# A nanobody against a DUF2203 protein

The target is a bacterial DUF2203 domain-containing protein. The site combines helices bearing acidic and hydrophobic side chains with neighbouring strands and loops.

Target sequence: MPRLSKRTFSYDEAISLFPHVRDLTRAAVQQIETLVHTLESRGELETRRQELEEAQERIFRAWAQRVQALGAEVKGPWLVDWDSGDGYYCWRFPEEALAFFHSYEDGFAGRLPIN

Starting nanobody: QVQLVESGGGPVEAGGSLRLSCAASGRVFLFFAIAWFRQAPGKEREFLSVLNSKSGSTSIADSVKGRFTMSRDPAKITVYLQMNGLKPEDTAVYYCAAHSWLDKRLPTRPKDYHDWGQGTQVTVSS

Folding the sequences together gives this model.
């Protein structure tokens, strides 16, 4: 069955949004990397692991909400799909471009380059 | 961002044992589940076991319960699959996979997993 969605995207529409999504994602990744480096430099990474995981989850959820507000779908850190009506334009940080597509059934693992 | 590498496969005689390892790299602590799957020639990927990365609890598929056990190294992001009583029908490529979505359910379908290792071959001779 085709997926019903309130918003679908042409490739051009997804490409127009992509730089903003990439920037939001880079910021979230940087926020997490800073946190990890701080705890690691103090030798606290394992002793404060639960606090780290909770902070990472908050950062991820804030990121996911921002991406979803643009109408894209979040499938995990840092995987974003734009529903085309026939499948997904698919991007995962740190890929440089929105360059892959997969059917609803094939999923991320079955994605192919867009040409 | 998570890179997974399986190891420990190889040839083994029926009735024997193998211990597979899955080493995760990277410094991201956002995955909730690490799972083992296998794929025999001409078959779809079969779920074997899953570990909750926070609690350490595991679930094992009925088809291998009593023979296979999943565990992890608490000091590292490494998980293991201990396989005992191996049979020729256990011959397959064994994969580990990671699921990073914030979901309370432990996923068991291959499409629910977004990070996969390259696989390690297990060959059980009769």
């Amino acid at each position: 069955m085709p997926r019903l969605s309130k918003r679908t995207f042409s490739y051009d529409e997804a490409i127009s949004l992509f730089p903003h999504v990439r920037d939001l994602t880079r910021a979230a990744v940087q926020q997490i990397e800073t946190l990890v480096h701080t705890l690691e430099s103090r030798g606290e990474l394992e002793t404060r692991r639960q606090e780290l995981e909770e902070a990472q989850e908050r950062i991820f959820r804030a990121w996911a909400q921002r991406v979803q507000a643009l109408g894209a779908e979040v499938k995990g850190p840092w995987l974003v799909d734009w529903d085309s009506g026939d499948g997904y334009y698919c991007w995962r940080f740190p890929e440089e471009a929105l360059a892959f597509f997969h059917s609803y059934e094939d999923g991320f693992a079955g994605r192919l380059p867009i040409n | 961002q998570v890179q997974l590498v399986e190891s420990g496969g190889g040839p083994v005689e029926a009735g024997g044992s193998l211990r597979l390892s899955c080493a995760a790299s990277g410094r991201v602590f956002l995955f909730f589940a690490i799972a083992w799957f296998r794929q025999a020639p001409g078959k779809e990927r079969e779920f074997l076991s899953v570990l909750n990365s926070k609690s350490g609890s595991t679930s094992i598929a009925d088809s291998v319960k009593g023979r296979f056990t999943m565990s992890r190294d608490p000091a590292k992001i490494t998980v293991y699959l201990q396989m005992n009583g191996l049979k020729p029908e256990d011959t397959a490529v064994y994969y580990c996979a990671a699921h990073s979505w914030l979901d309370k359910r432990l996923p068991t379908r291959p499409k629910d997993y977004h990070d996969w290792g390259q696989g390690t071959q297990v060959t059980v001779s009769s």

All structures and outcomes here are computed rather than measured, and real binding may differ. Numbering runs sequentially along each chain, following no antibody scheme. Each round changes the incumbent, the best binder so far, and is compared with it.

## The helical face

Problem: What follows from lysine in place of Arg27 and alanine in place of Leu30, both in CDR1?

Solution: Predicted affinity is about unchanged, and the incumbent stays. Position 27 loses its salt bridge to target Glu40, and alanine gives up leucine's packing against target Glu57, Phe60 and Pro77. Binder Phe31 now meets target Glu57, perhaps compensating.

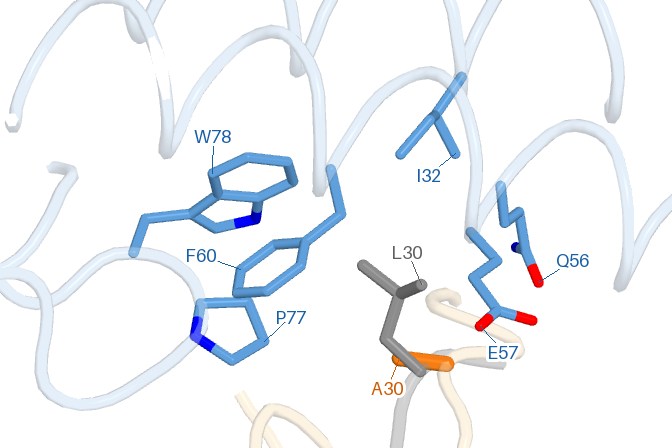
Alanine (new, orange) in place of Leu30 (old, gray), with target Gln56, Phe60 and Pro77 (blue). These views use one predicted model apiece and draw its polar contacts as dashes; the description keeps to bonds found in a majority of the models.

Problem: What about glutamate in place of Phe29, arginine in place of both Phe32 and Lys54, and leucine in place of Trp101?

Solution: Predicted binding is far weaker, and the binder cannot be placed reliably. Phe29 lay against target Leu52 and Gln56, and a carboxylate may be unwelcome on this acid-rich helix, though any of the changes could contribute.

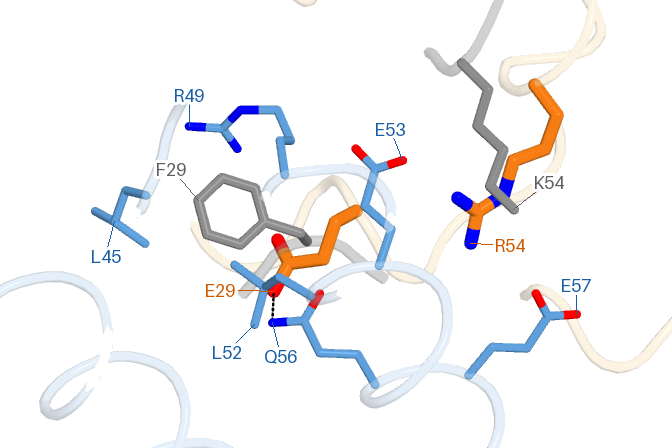
Glutamate in place of Phe29 and arginine in place of Lys54, with target Leu52, Gln56 and Glu57.

Problem: How does the binder fare with leucine in place of Phe29, threonine in place of Ser53, aspartate in place of Trp101 and phenylalanine in place of Leu102?

Solution: Computed binding holds roughly level, so nothing is kept. Position 29 loses most of its packing and position 101 leaves target Phe60. Binder Phe32 and Phe102 cover that ring, which may offset the losses.

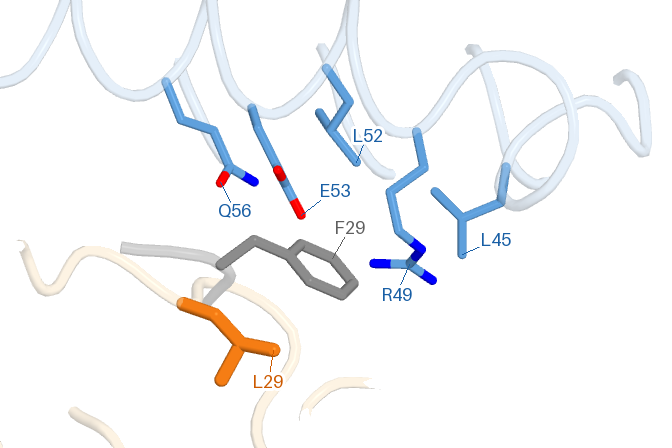
Leucine in place of Phe29, with target Leu52 and Gln56.

## CDR3 and the charged rim

Problem: In CDR3, what comes of alanine in place of Ser100 and glutamine in place of Trp101?

Solution: Predicted affinity increases, making this the incumbent. Alanine keeps serine's contact with target Pro77, a nonpolar ring that plausibly suits a methyl group. The binder shifts: position 101 moves from target Phe60 to target Lys75, while binder Phe32 settles against Phe60.

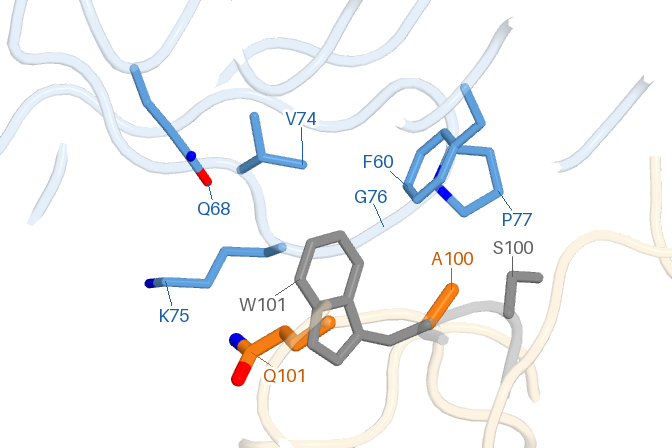
Alanine in place of Ser100 and glutamine in place of Trp101, with target Phe60, Lys75 and Pro77.

Problem: What happens with isoleucine in place of Val28, aspartate in place of Leu30, lysine in place of Leu102 and tyrosine in place of His114?

Solution: Computed binding goes down sharply, leaving the binder's position uncertain. Both leucines touched target Phe60, so the cost of burying charges there is a likely contributor.

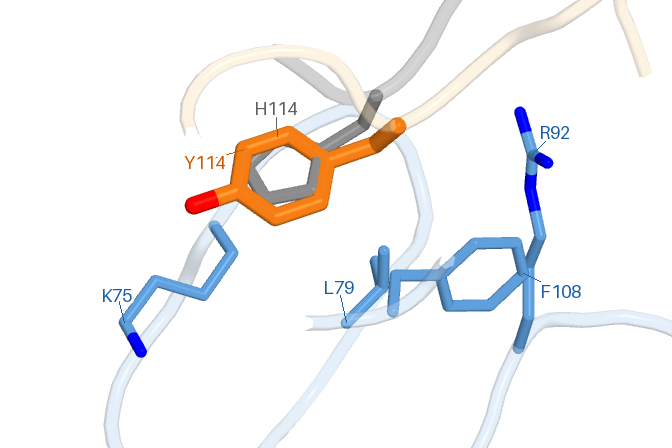
Tyrosine in place of His114, with target Lys75, Leu79 and Phe108.

Problem: What is the effect of phenylalanine in place of Arg27 and threonine in place of Asp115?

Solution: Predicted affinity is lower, and no dependable complex emerges. The old residues formed salt bridges with target Glu40 and Arg92 respectively, which neutral side chains cannot do.

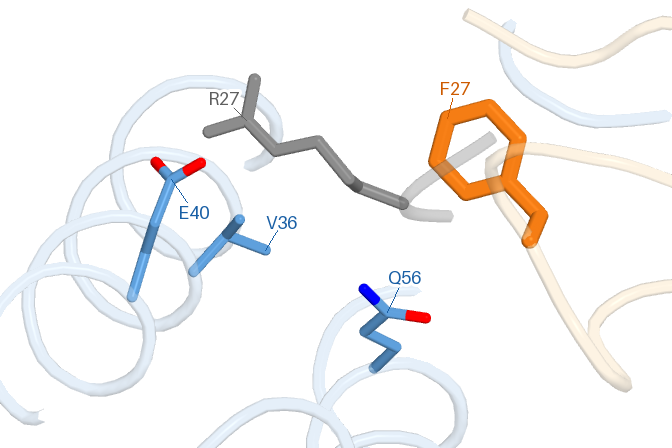
Phenylalanine in place of Arg27, overlaid on the incumbent's pose, with target Val36 and Glu40.

Problem: Consider glutamate in place of Arg27, aspartate in place of both Val28 and Lys111, and tyrosine in place of Lys54. What results?

Solution: The design comes out far behind in the prediction, with no trustworthy placement. Binder Arg27 and Lys54 paired with target Glu40 and Glu57. Removing those positive charges while adding acids probably turns attraction into repulsion.

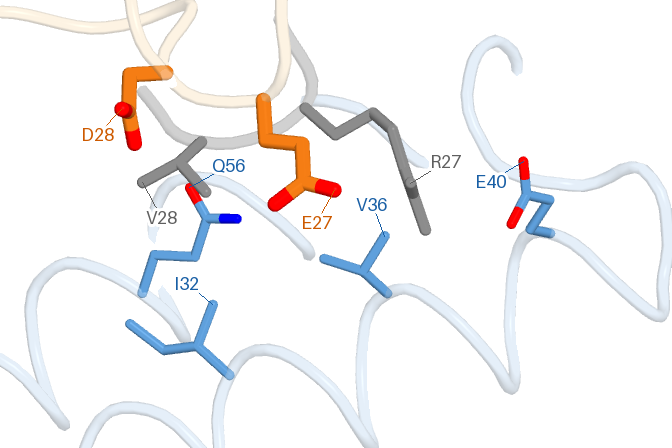
Glutamate in place of Arg27 and aspartate in place of Val28, overlaid on the incumbent's pose, with target Glu40 and Gln56.

## CDR1 between helix and loop

Problem: What does leucine in place of both Val28 and Phe29 do?

Solution: Predicted binding is stronger, and both changes carry forward. Valine only grazed target Gln56, whereas the longer Leu28 rests against it and reaches target Pro77 and Trp78. Position 29 loses packing, but binder Arg27 gains a salt bridge to target Glu33.

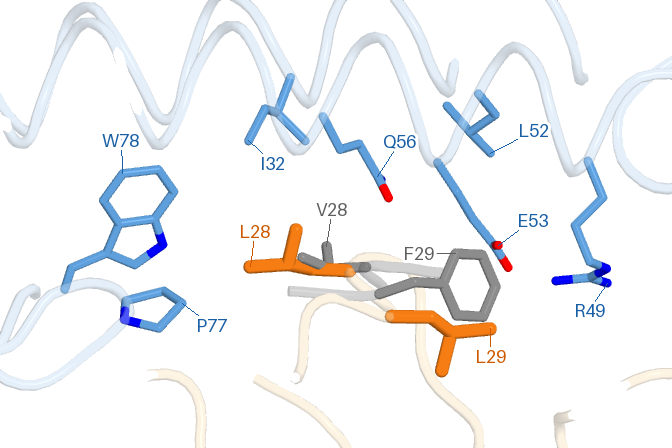
Leucine in place of Val28 and Phe29, with target Gln56, Pro77 and Trp78.

Problem: What follows from phenylalanine in place of both Leu30 and Leu102, aspartate in place of Gln101 and glycine in place of Lys104?

Solution: Predicted affinity decreases. Position 30 leaves target Phe60 and Pro77 for the helix around target Leu52, and position 101 loses target Lys75. Binder Phe32 also leaves target Phe60, suggesting poorer coverage of the hydrophobic centre.

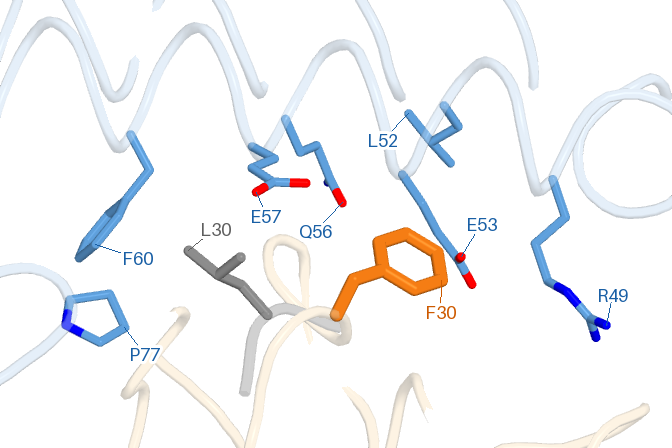
Phenylalanine in place of Leu30, with target Leu52, Phe60 and Pro77.

Problem: How about phenylalanine in place of Leu28, proline in place of Phe32, leucine in place of Ala33 and threonine in place of Ser53?

Solution: Predicted affinity is much higher, and this becomes the incumbent. Phe28 lies against target Ile32 and Trp78, suitable partners for an aromatic ring, while binder Leu29 gains target Arg49, Leu52 and Glu53. The other new residues make no lasting contact but might reshape the loops, so the credit cannot be assigned.

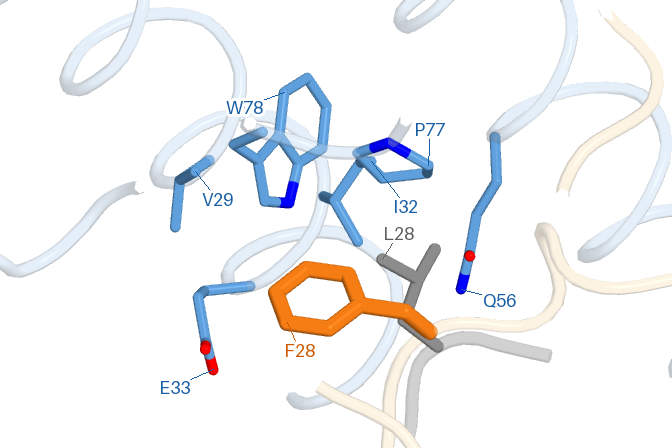
Phenylalanine in place of Leu28, with target Ile32 and Trp78.

Problem: What comes of histidine in place of Arg27 and threonine in place of Phe31?

Solution: Computed binding goes down steeply. Histidine, shorter and mostly neutral, loses the salt bridges to target Glu33 and Glu40, and binder Phe28 comes away from target Ile32 and Trp78. Position 31 still touches target Pro77.

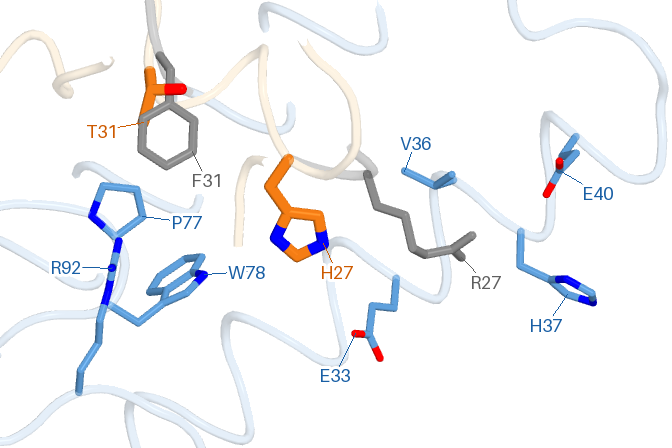
Histidine in place of Arg27 and threonine in place of Phe31, with target Glu33, Glu40 and Pro77.

## The strands and the central patch

Problem: At the end of CDR3, what happens with tyrosine in place of His114 and glutamate in place of Asp115?

Solution: Predicted binding is much weaker. Tyrosine trades target Phe108 for Gly76 and Pro77, and binder Gln101 loses its backbone hydrogen bond to target Arg61. The salt bridge to target Arg92 survives, and these modest shifts hardly explain so large a drop.

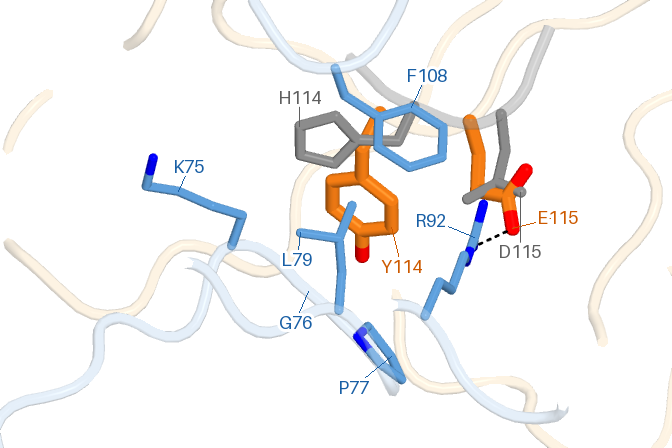
Tyrosine in place of His114 and glutamate in place of Asp115, with target Arg92 and Phe108.

Problem: What about leucine in place of Phe28 and tryptophan in place of Phe31?

Solution: Predicted affinity decreases greatly. Leucine keeps target Ile32 but loses Trp78, while tryptophan stays on target Pro77. Lost aromatic packing may matter, though this round cannot separate it from the added bulk at position 31.

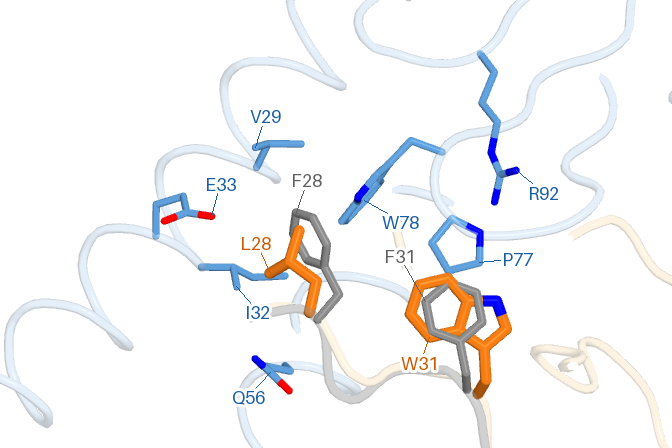
Leucine in place of Phe28 and tryptophan in place of Phe31, with target Ile32, Pro77 and Trp78.

Problem: What does asparagine in place of both Arg27 and Leu102 do?

Solution: The variant falls far behind in the prediction. Asn27 hydrogen-bonds to target Gln56 but forms no salt bridges, and Asn102 abandons target Phe60 and Lys75. A short amide seems to replace neither charge nor hydrophobic bulk.

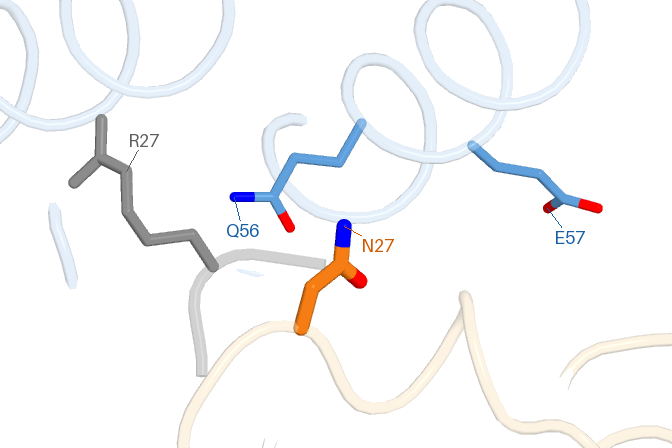
Asparagine in place of Arg27, the old binder overlaid on the new pose, with target Gln56 and Glu57.

Problem: What results from leucine in place of Ala100 and glycine in place of Asp115?

Solution: Predicted affinity is far lower, with no reliable arrangement of the complex. Leucine may crowd target Phe60 and Pro77 where alanine fitted, and glycine cannot form the salt bridge to target Arg92.

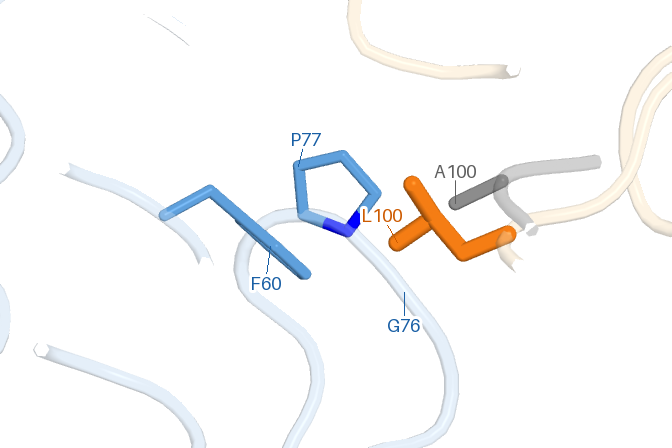
Leucine in place of Ala100, with target Phe60, Gly76 and Pro77.

Problem: How does the binder fare with isoleucine in place of Leu30, methionine in place of Ala100, isoleucine in place of Lys111 and valine in place of His114?

Solution: Computed binding goes down heavily. Position 30 slips off target Phe60, Pro77 and Trp78, position 111 loses its salt bridge to target Glu105, and position 114 loses target Lys75. Methionine keeps alanine's partners, but its bulk may displace CDR1.

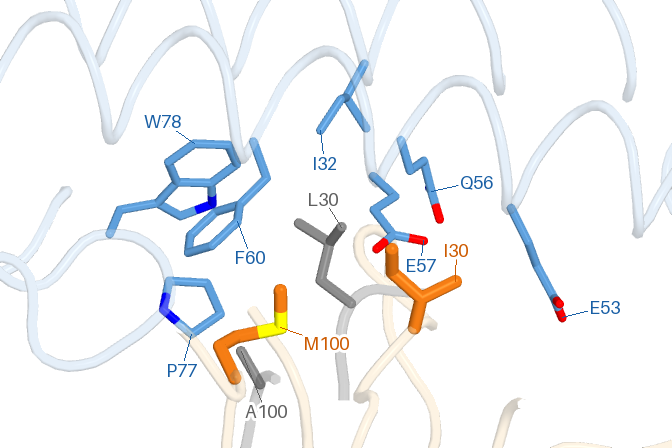
Isoleucine in place of Leu30 and methionine in place of Ala100, with target Phe60, Pro77 and Trp78.

## The whole interface

The best design carries Phe28, Leu29, Pro32, Leu33, Thr53, Ala100 and Gln101, and its predicted binding is far stronger than the starting nanobody's.

Final sequence: QVQLVESGGGPVEAGGSLRLSCAASGRFLLFPLIAWFRQAPGKEREFLSVLNTKSGSTSIADSVKGRFTMSRDPAKITVYLQMNGLKPEDTAVYYCAAHAQLDKRLPTRPKDYHDWGQGTQVTVSS

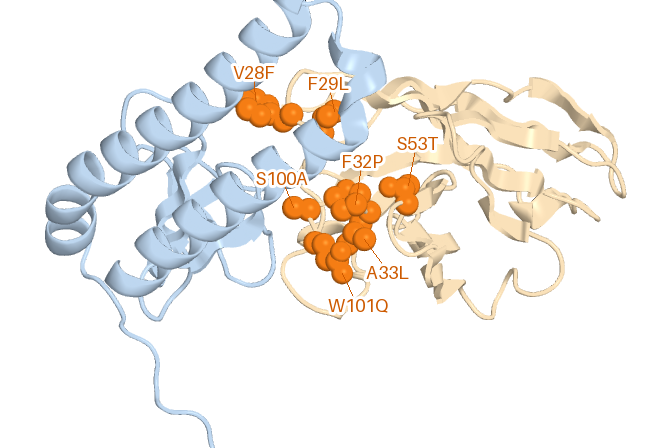
The final complex, with the target pale blue, the binder pale orange and side chains that differ from the start as orange spheres.

The predictions favor hydrophobic cover for target Phe60, Pro77 and Trp78: an aromatic ring at binder position 28, leucines at 30 and 102, and a small residue at 100. Binder Leu29 extends this packing along the helix, and binder His114 lies against target Lys75, Leu79 and Phe108.

Around that centre they favor complementary charges, with binder Arg27 facing target Glu33 and Glu40, binder Lys54 facing Glu57, binder Lys111 facing Glu105, and binder Asp115 facing Arg92.

They argue against acids in CDR1, losing the positive charge at 27, polar residues at 102, bulk at 100, and replacing His114 or Asp115. Because every round combines changes, each of these preferences remains an inference.